# Designing a minibinder against a NUDIX hydrolase

The target is a NUDIX family hydrolase from Bacillota.

Target sequence: MANELRSMASIYLRRGNEILLLFRQGSRVVNDLWISSAGGHFEPFELDRPKKCALRELEEELNITLEDISDLKLKYITLRNVNNEIRQNYYYFAELRPEFNNKLSSNEGLLKWFDLSELPFRDMPLTAKEVLHHYVTHTNDNNLYGGMVINKMTDFVRLY

Starting binder sequence: MSKKEIIIEFLKGEIELFEELAKESKGDDKEEYLMIAQNYKLALEQVENSGDDDIKILFVEVSL

Modelled complex:
Amino acid sequence: MANELRSMASIYLRRGNEILLLFRQGSRVVNDLWISSAGGHFEPFELDRPKKCALRELEEELNITLEDISDLKLKYITLRNVNNEIRQNYYYFAELRPEFNNKLSSNEGLLKWFDLSELPFRDMPLTAKEVLHHYVTHTNDNNLYGGMVINKMTDFVRLY
Amino acid sequence: MSKKEIIIEFLKGEIELFEELAKESKGDDKEEYLMIAQNYKLALEQVENSGDDDIKILFVEVSL
């Protein structure tokens, strides 16, 4: 039987030693967890366009455009196969330019800046938690890292 | 088709797709597409070389 594909892009905004996270509210599926600054599922025309998806979601959710950020980098791709569904997520990181002075708000929940030394790991989804655990010691490289969860022992995610 | 076979077929498709995108691209976009394709090649290698119960997943660094 054909597997479904769920393609997503996530973008995390940085400011100095801080990272912007969203506390998801009002969702019936994922509540009371910190997630990326912005992100979402690919639109049909975004197949094979993860950067386009990340930037669209950033503008839609936070009203931030490419001109407001710098050093946009793809750093992680994660894959998960759950119940006949392949889930791929592209993780982008960017700096919010210091000239940005508009109000930061999200219709998806509460935004908060966290120091990289004090991330809320206990209250994050497993895949994002693993990504950020790795990221805090690899912030300055230009490498792309991969991660995959291989089924049946699905209580955690390991990156590769 | 098993879950392993489905993932393998998916990964092969992604590799081909991003390699084609890279051929049509220049500069930073080309480099990103090549890194994505290489990342999926490493993922494919891990899946092909793994038994379902013995998989250890490590961070994998991609370089061109």
């Amino acid at each position: 039987m054909a597997n479904e594909l769920r393609s997503m892009a996530s973008i995390y905004l940085r400011r100095g030693n801080e990272i912007l996270l969203l506390f998801r509210q009002g969702s019936r599926v994922v509540n009371d967890l910190w997630i990326s600054s912005a992100g979402g599922h690919f639109e049909p025309f975004e197949l094979d366009r993860p950067k386009k998806c990340a930037l669209r979601e950033l503008e839609e959710e936070l009203n931030i455009t490419l001109e407001d950020i710098s050093d946009l980098k793809l750093k992680y791709i994660t894959l998960r196969n759950v119940n006949n569904e392949i889930r791929q997520n592209y993780y982008y990181f960017a700096e919010l330019r210091p000239e940005f002075n508009n109000k930061l708000s999200s219709n998806e929940g509460l935004l908060k800046w966290f120091d990289l030394s004090e991330l809320p790991f206990r209250d994050m989804p497993l895949t994002a938690k693993e990504v950020l655990h790795h990221y805090v010691t690899h912030t300055n490289d230009n490498n792309l890292y991969g991660g995959m969860v291989i089924n049946k022992m699905t209580d955690f995610v390991r990156l590769y | 088709m098993s879950k392993k076979e489905i993932i393998i077929e998916f990964l092969k498709g992604e590799i081909e797709l991003f390699e084609e995108l890279a051929k049509e691209s220049k500069g930073d976009d080309k480099e990103e597409y090549l890194m994505i394709a290489q990342n999926y090649k490493l993922a494919l290698e891990q899946v092909e070389n793994s038994g379902d119960d013995d998989i250890k997943i490590l961070f994998v660094e991609v370089s061109l």

Every structure and binding effect described here is a computer prediction, not a measurement.

## Mutant 1

Q: The binder's Met35, Ala43 and Glu61 touch target Leu144, Tyr160 and Asn143, respectively. What happens with phenylalanine in place of Met35, valine in place of Ala43 and methionine in place of Glu61?

A: Predicted affinity falls, so the starting design stays. Phe35 still meets target Leu144, while Val43 shifts to target Gly146. Met61 lies against target Asn143 and Tyr145 but lacks glutamate's hydrogen bond to the former. The contacts single out no culprit.

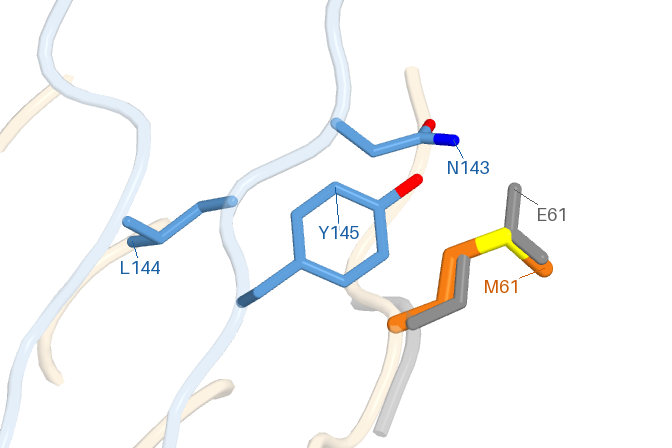
Methionine (orange) in place of binder Glu61 (gray), with target Asn143, Leu144 and Tyr145 (blue). Each close-up shows one of several predicted models, with close polar atoms joined by dashes; the text follows the consensus of the predictions, so the two can differ.

## Mutant 2

Q: Binder Asp29 forms a salt bridge with target Lys51, while Gln46 has no lasting partner. What about serine in place of Asp29 and histidine in place of Gln46?

A: This mutant comes out behind in the prediction. Neither new side chain holds a target contact, and losing the charge pair is a plausible cost.

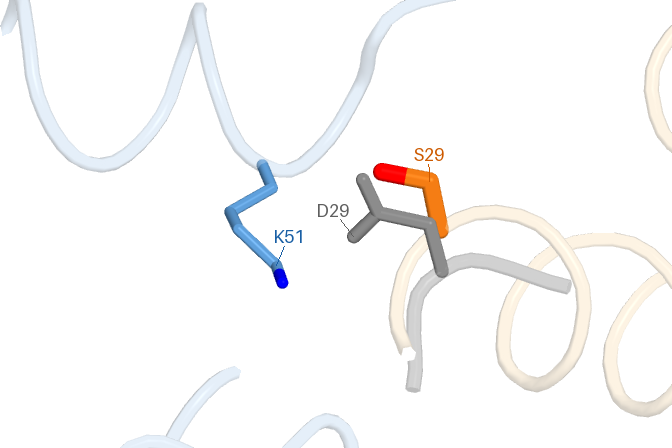
Serine in place of binder Asp29, with target Lys51.

## Mutant 3

Q: In the binder's first helix, Ile7 rests on target Asn81; loop residue Asp54 makes no steady contact. How do methionine in place of Ile7 and asparagine in place of Asp54 fare?

A: Predicted affinity rises, and both substitutions carry forward. Met7 reaches target Ile86 as well as Asn81, and binder Phe59 gains target Glu130, Val131 and Gly147. Flexible methionine may fit the nonpolar surface better, though Asn54 could also contribute.

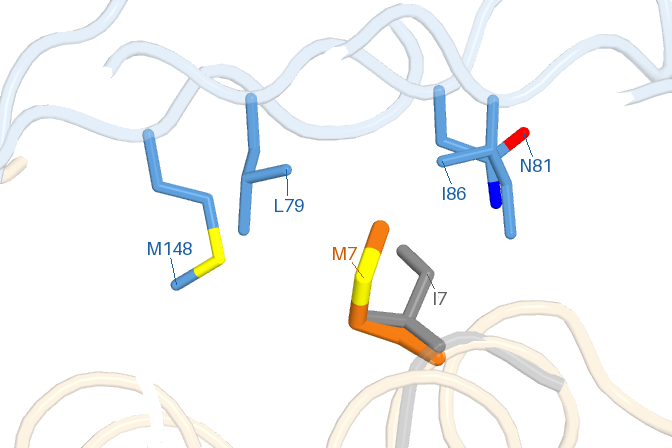
Methionine in place of binder Ile7, with target Leu79, Asn81, Ile86 and Met148.

## Mutant 4

Q: Glu32, in the binder's second helix, pairs with target Lys51, touches target Leu74 and hydrogen-bonds to target Tyr92. Strand residue Lys56 has no regular partner. What follows from methionine in place of Glu32 and isoleucine in place of Lys56?

A: The predicted effect is strongly negative. Met32 holds no target contact, Ile56 only grazes target Met148 and Val149, and binder Asp29 loses its salt bridge too. Leaving target Lys51 without these acidic partners probably hurts.

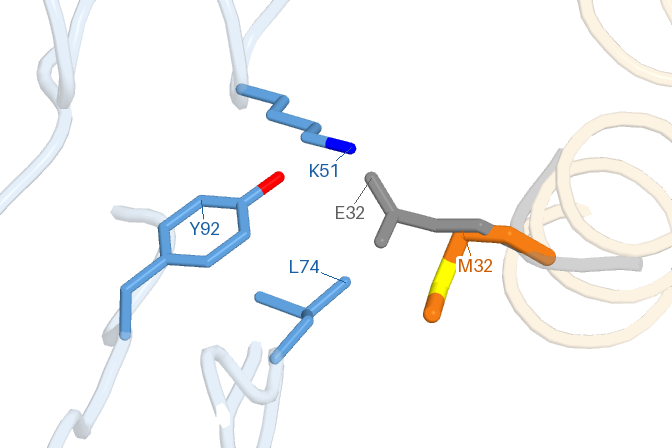
Methionine in place of binder Glu32, with target Lys51, Leu74 and Tyr92.

## Mutant 5

Q: Binder Phe10 sits against target Leu5 and Ile86, Leu17 brushes target Asp48, and Ile55 meets target Ile150 and Arg158. What of methionine in place of Phe10 and tyrosine in place of both Leu17 and Ile55?

A: Predicted affinity falls sharply. Met10 adds target Leu79, Tyr17 hydrogen-bonds to the backbone of target Leu47, and Tyr55 keeps its neighbors but loses a backbone hydrogen bond. Binder Glu32 loses its salt bridge and binder Glu14 nears target Asp48, so poorer electrostatics may outweigh the gains.

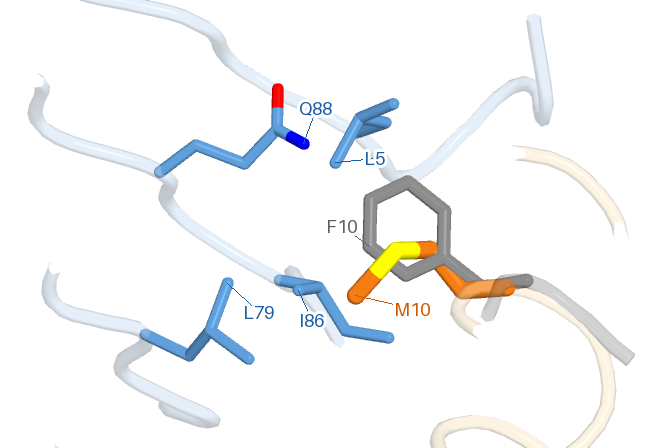
Methionine in place of binder Phe10, with target Leu5, Leu79, Ile86 and Gln88.

## Mutant 6

Q: Binder Tyr40 lies on target Ile77 and Leu79 and hydrogen-bonds to target Gln88 and Tyr90. Ala43 touches target Tyr160, and Asn54 is unengaged. How does the binder take threonine in place of Tyr40, leucine in place of Ala43 and aspartate in place of Asn54?

A: The combination is predicted to be very damaging. Leu43 meets target Gly146, but Thr40 and Asp54 have no steady partners. Threonine is probably too short to replace either tyrosine's ring packing or its hydrogen bonds.

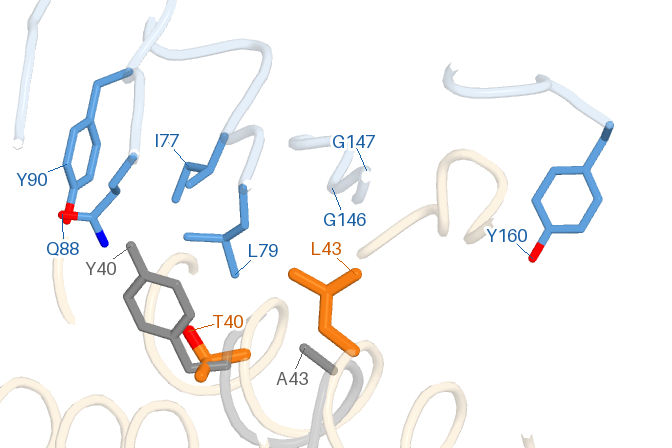
Threonine in place of binder Tyr40 and leucine in place of Ala43, with target Ile77, Leu79, Gln88, Tyr90, Gly146 and Tyr160.

## Mutant 7

Q: In the binder's closing loop, Leu58 skims target Gly146, Leu159 and Tyr160, while Glu61 hydrogen-bonds to target Asn143 and touches target Tyr145. What does proline in place of both Leu58 and Glu61 do?

A: The pair is predicted to strengthen binding and is kept. Pro58 lightly touches target Gly146 and Gly147, and Pro61 retains the packing without the hydrogen bond. Binder Met7 and Ile57 gain target Met148. The prolines may stiffen the loop in a shape that suits the target.

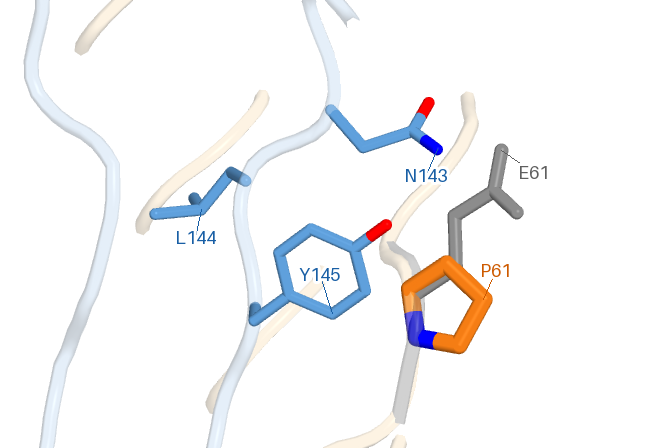
Proline in place of binder Glu61, with target Asn143, Leu144 and Tyr145.

## Mutant 8

Q: Binder Leu21 leans on target Asp48, Asp29 pairs with target Lys51, and Tyr33 grazes target Asp48 and Arg49. What results from methionine in place of Leu21, glutamate in place of Asp29 and phenylalanine in place of Tyr33?

A: The mutant comes out far behind in the prediction. The binder docks differently, with faint contacts from Met21 to target Asn3, Arg6 and Ser7, Glu29 to target Arg49, and Phe33 to target Asn3. Even conservative substitutions, combined, can apparently unsettle the interface.

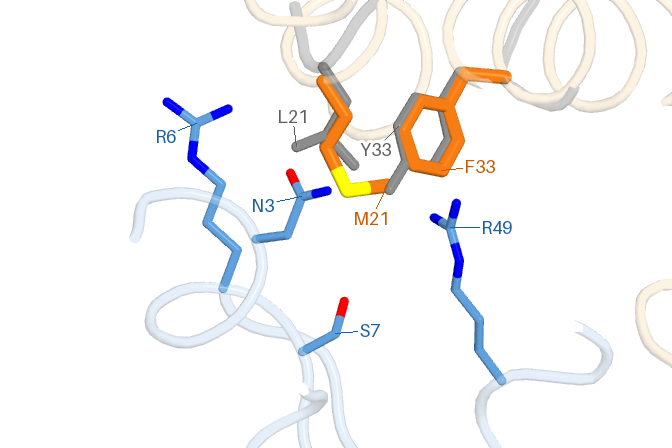
Methionine in place of binder Leu21 and phenylalanine in place of Tyr33, with target Asn3, Arg6, Ser7 and Arg49 and the old binder overlaid on the new pose.

## Mutant 9

Q: Binder Lys3 touches target Asn81 and Ile150, Lys56 touches target Leu159, and Val60 shares a backbone hydrogen bond with target Gly146. What about aspartate in place of Lys3, histidine in place of Lys56 and phenylalanine in place of Val60?

A: The predicted effect is positive, making this the best design so far. Asp3 hydrogen-bonds to target Asn81, His56 meets target Val149, and Phe60 adds packing to its backbone bond. Binder Leu11 also reaches target Met148. Any of these gains could contribute.

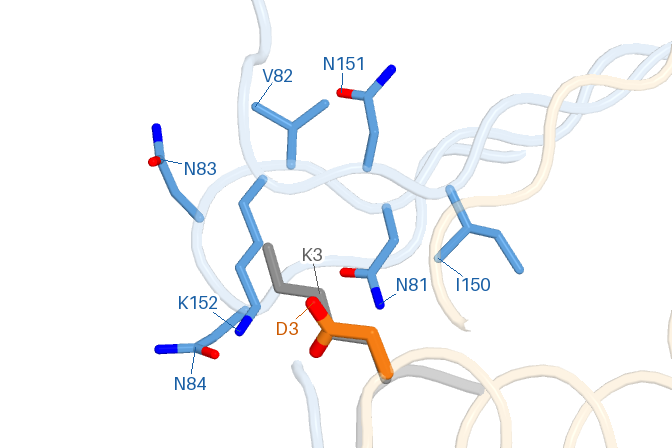
Aspartate in place of binder Lys3, with target Asn81, Ile150 and Asn151.

## Mutant 10

Q: Binder Glu32 engages target Lys51, Leu74 and Tyr92, His56 touches target Val149, and Ile57 holds target Met148 through backbone and side chain. How do tyrosine in place of Glu32, glutamine in place of His56 and valine in place of Ile57 perform?

A: They are predicted to weaken binding greatly. Tyr32 lands on target Leu5 and Leu47, Gln56 moves to target Tyr160, and Val57 loses steady contact. Giving up both the salt bridge and a strand hydrogen bond is a likely cause.

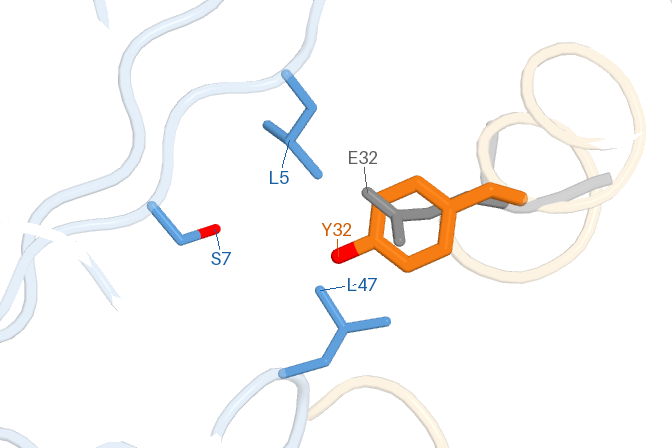
Tyrosine in place of binder Glu32, with target Leu5, Ser7 and Leu47 and the old binder overlaid on the new pose.

## Mutant 11

Q: Binder Asn54, His56 and Phe60 lie against target Asn151, Val149 and Gly146, respectively. What if the starting residues return, with aspartate in place of Asn54, lysine in place of His56 and valine in place of Phe60?

A: Relative to the best design so far, predicted affinity falls. Asp54 disengages, Lys56 makes only glancing contacts, and Val60 keeps just the backbone bond. Looser packing along this stretch may explain it.

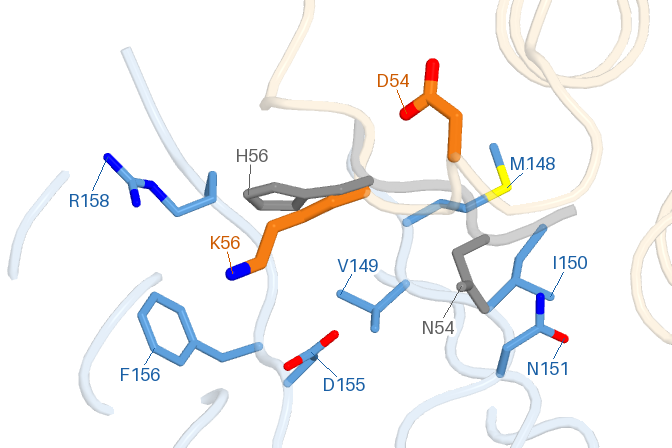
Lysine in place of binder His56 and aspartate in place of Asn54, with target Met148, Val149, Asn151, Asp155 and Phe156.

## Mutant 12

Q: On the binder's helices, Phe18 touches target Asp48 and Val47 touches target Met148. What comes of threonine in place of Phe18 and tyrosine in place of Val47?

A: The predicted effect is negative. Tyr47 adds target Ile150, but Thr18 has no lasting contact, binder Asp3 leaves target Asn81, and binder Met7 leaves target Ile150. Threonine may be too small, and tyrosine may crowd its neighbors.

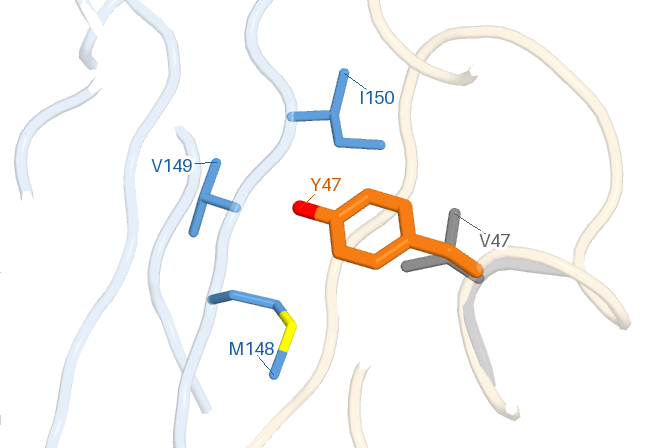
Tyrosine in place of binder Val47, with target Met148, Val149 and Ile150.

## Mutant 13

Q: Binder Met35 rests on target Leu144, and Phe60 on target Gly146. What happens with leucine in place of Met35 and methionine in place of Phe60?

A: The pair is predicted to be tolerated, with essentially no change, and is not adopted. Leu35 only brushes target Leu144, while Met60 keeps the backbone bond without the packing. Side-chain packing at these positions seems to matter little.

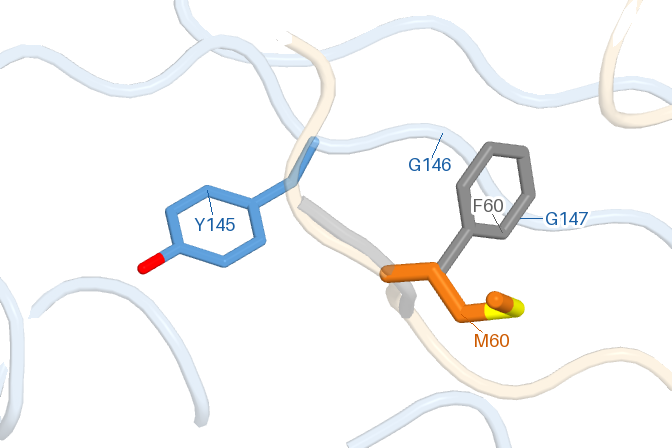
Methionine in place of binder Phe60, with target Tyr145, Gly146 and Gly147.

## Mutant 14

Q: Binder Asn54 touches target Asn151, and Ile57 pairs with target Met148. What if they swap, with isoleucine in place of Asn54 and asparagine in place of Ile57?

A: The swap is predicted to weaken binding. Ile54 grazes target Ile150, and Asn57 loses the backbone bond, only skimming target Arg158 and Leu159. A polar amide probably suits the greasy target Met148 poorly.

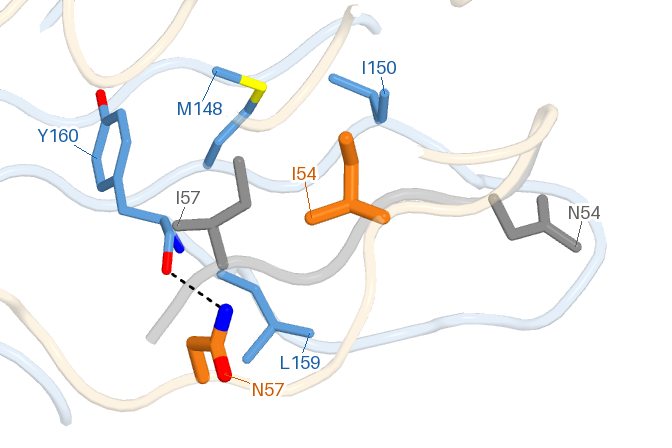
Asparagine in place of binder Ile57 and isoleucine in place of Asn54, with target Met148, Ile150, Leu159 and Tyr160 and the old binder overlaid on the new pose.

## Mutant 15

Q: With binder Glu32 bridging to target Lys51 and Ile57 against target Met148, what do arginine in place of Glu32 and methionine in place of Ile57 bring?

A: Predicted affinity falls steeply. The binder cannot be placed reliably, so its new contacts are unknown. Repulsion between Arg32 and target Lys51 is a reasonable guess.

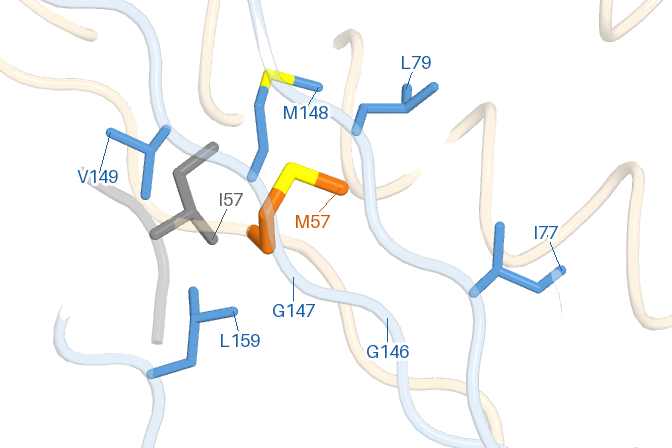
Methionine in place of binder Ile57, with target Ile77, Leu79, Met148 and Leu159 and the mutant overlaid on the earlier design's pose.

## Mutant 16

Q: Binder Asp3 hydrogen-bonds to target Asn81, Ile6 touches target Asn3, and His56 touches target Val149. How about lysine in place of both Asp3 and His56, with valine in place of Ile6?

A: In the prediction, this mutant comes out behind. Lys3 trades its hydrogen bond for one to the backbone of target Asn151, Val6 still meets target Asn3, and Lys56 scarcely reaches target Met148. Lost packing on target Val149 may contribute, as in mutant 11.

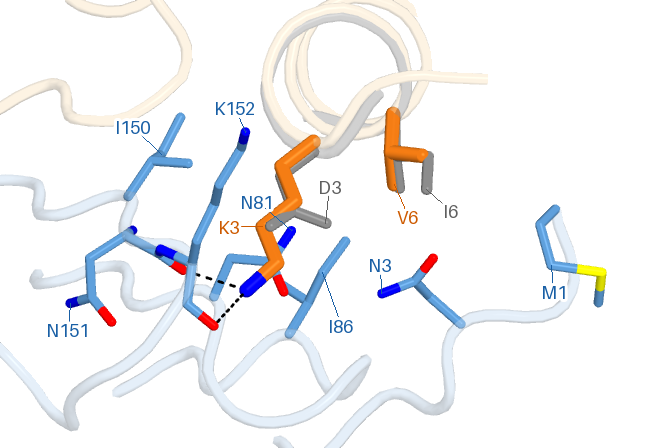
Lysine in place of binder Asp3 and valine in place of Ile6, with target Asn3, Asn81, Ile150 and Asn151.

## The resulting design

The overall best is mutant 9, which comes out far ahead of the start in the prediction and has a confidently modelled interface. Its new residues are Asp3, Met7, Asn54, His56, Pro58, Phe60 and Pro61.

Final binder sequence: MSDKEIMIEFLKGEIELFEELAKESKGDDKEEYLMIAQNYKLALEQVENSGDDNIHIPFFPVSL

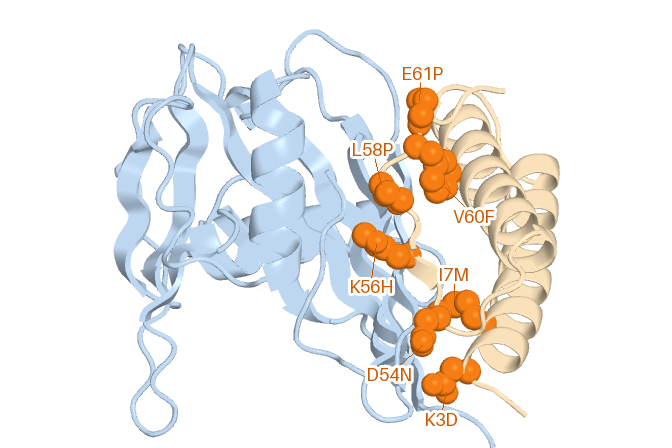
The whole final complex, with the target pale blue, the binder pale orange and side chains that differ from the start as orange spheres.

## What this target wants from a binder

Every mutant combines substitutions, so preferences at single positions are inferences.

On the binder's second helix, the predictions favor acidic Asp29 and Glu32 facing target Lys51. They also favor Tyr40, whose ring covers target Ile77 and Leu79 while its hydroxyl reaches target Gln88 and Tyr90. On the first helix, they favor nonpolar Met7 and Phe10 around target Leu79 and Ile86, a hydrogen bond from Asp3 to target Asn81, and bulky Phe18 beside target Asp48.

Along the binder's strand and closing loop, the favored design pairs its backbone with target Leu144, Gly146, Met148 and Ile150. It places binder His56 against target Val149, hydrophobic Ile57 against target Met148, and aromatic Phe59 among target Val131, His134 and Tyr145, with prolines at 58 and 61. Binder positions 35 and 60 appear to accept some other nonpolar residues.

The predictions disfavor designs that remove the acids at binder positions 29 or 32, shrink Tyr40 or replace Ile57, and those that gain new contacts at the expense of the salt bridges or strand pairing.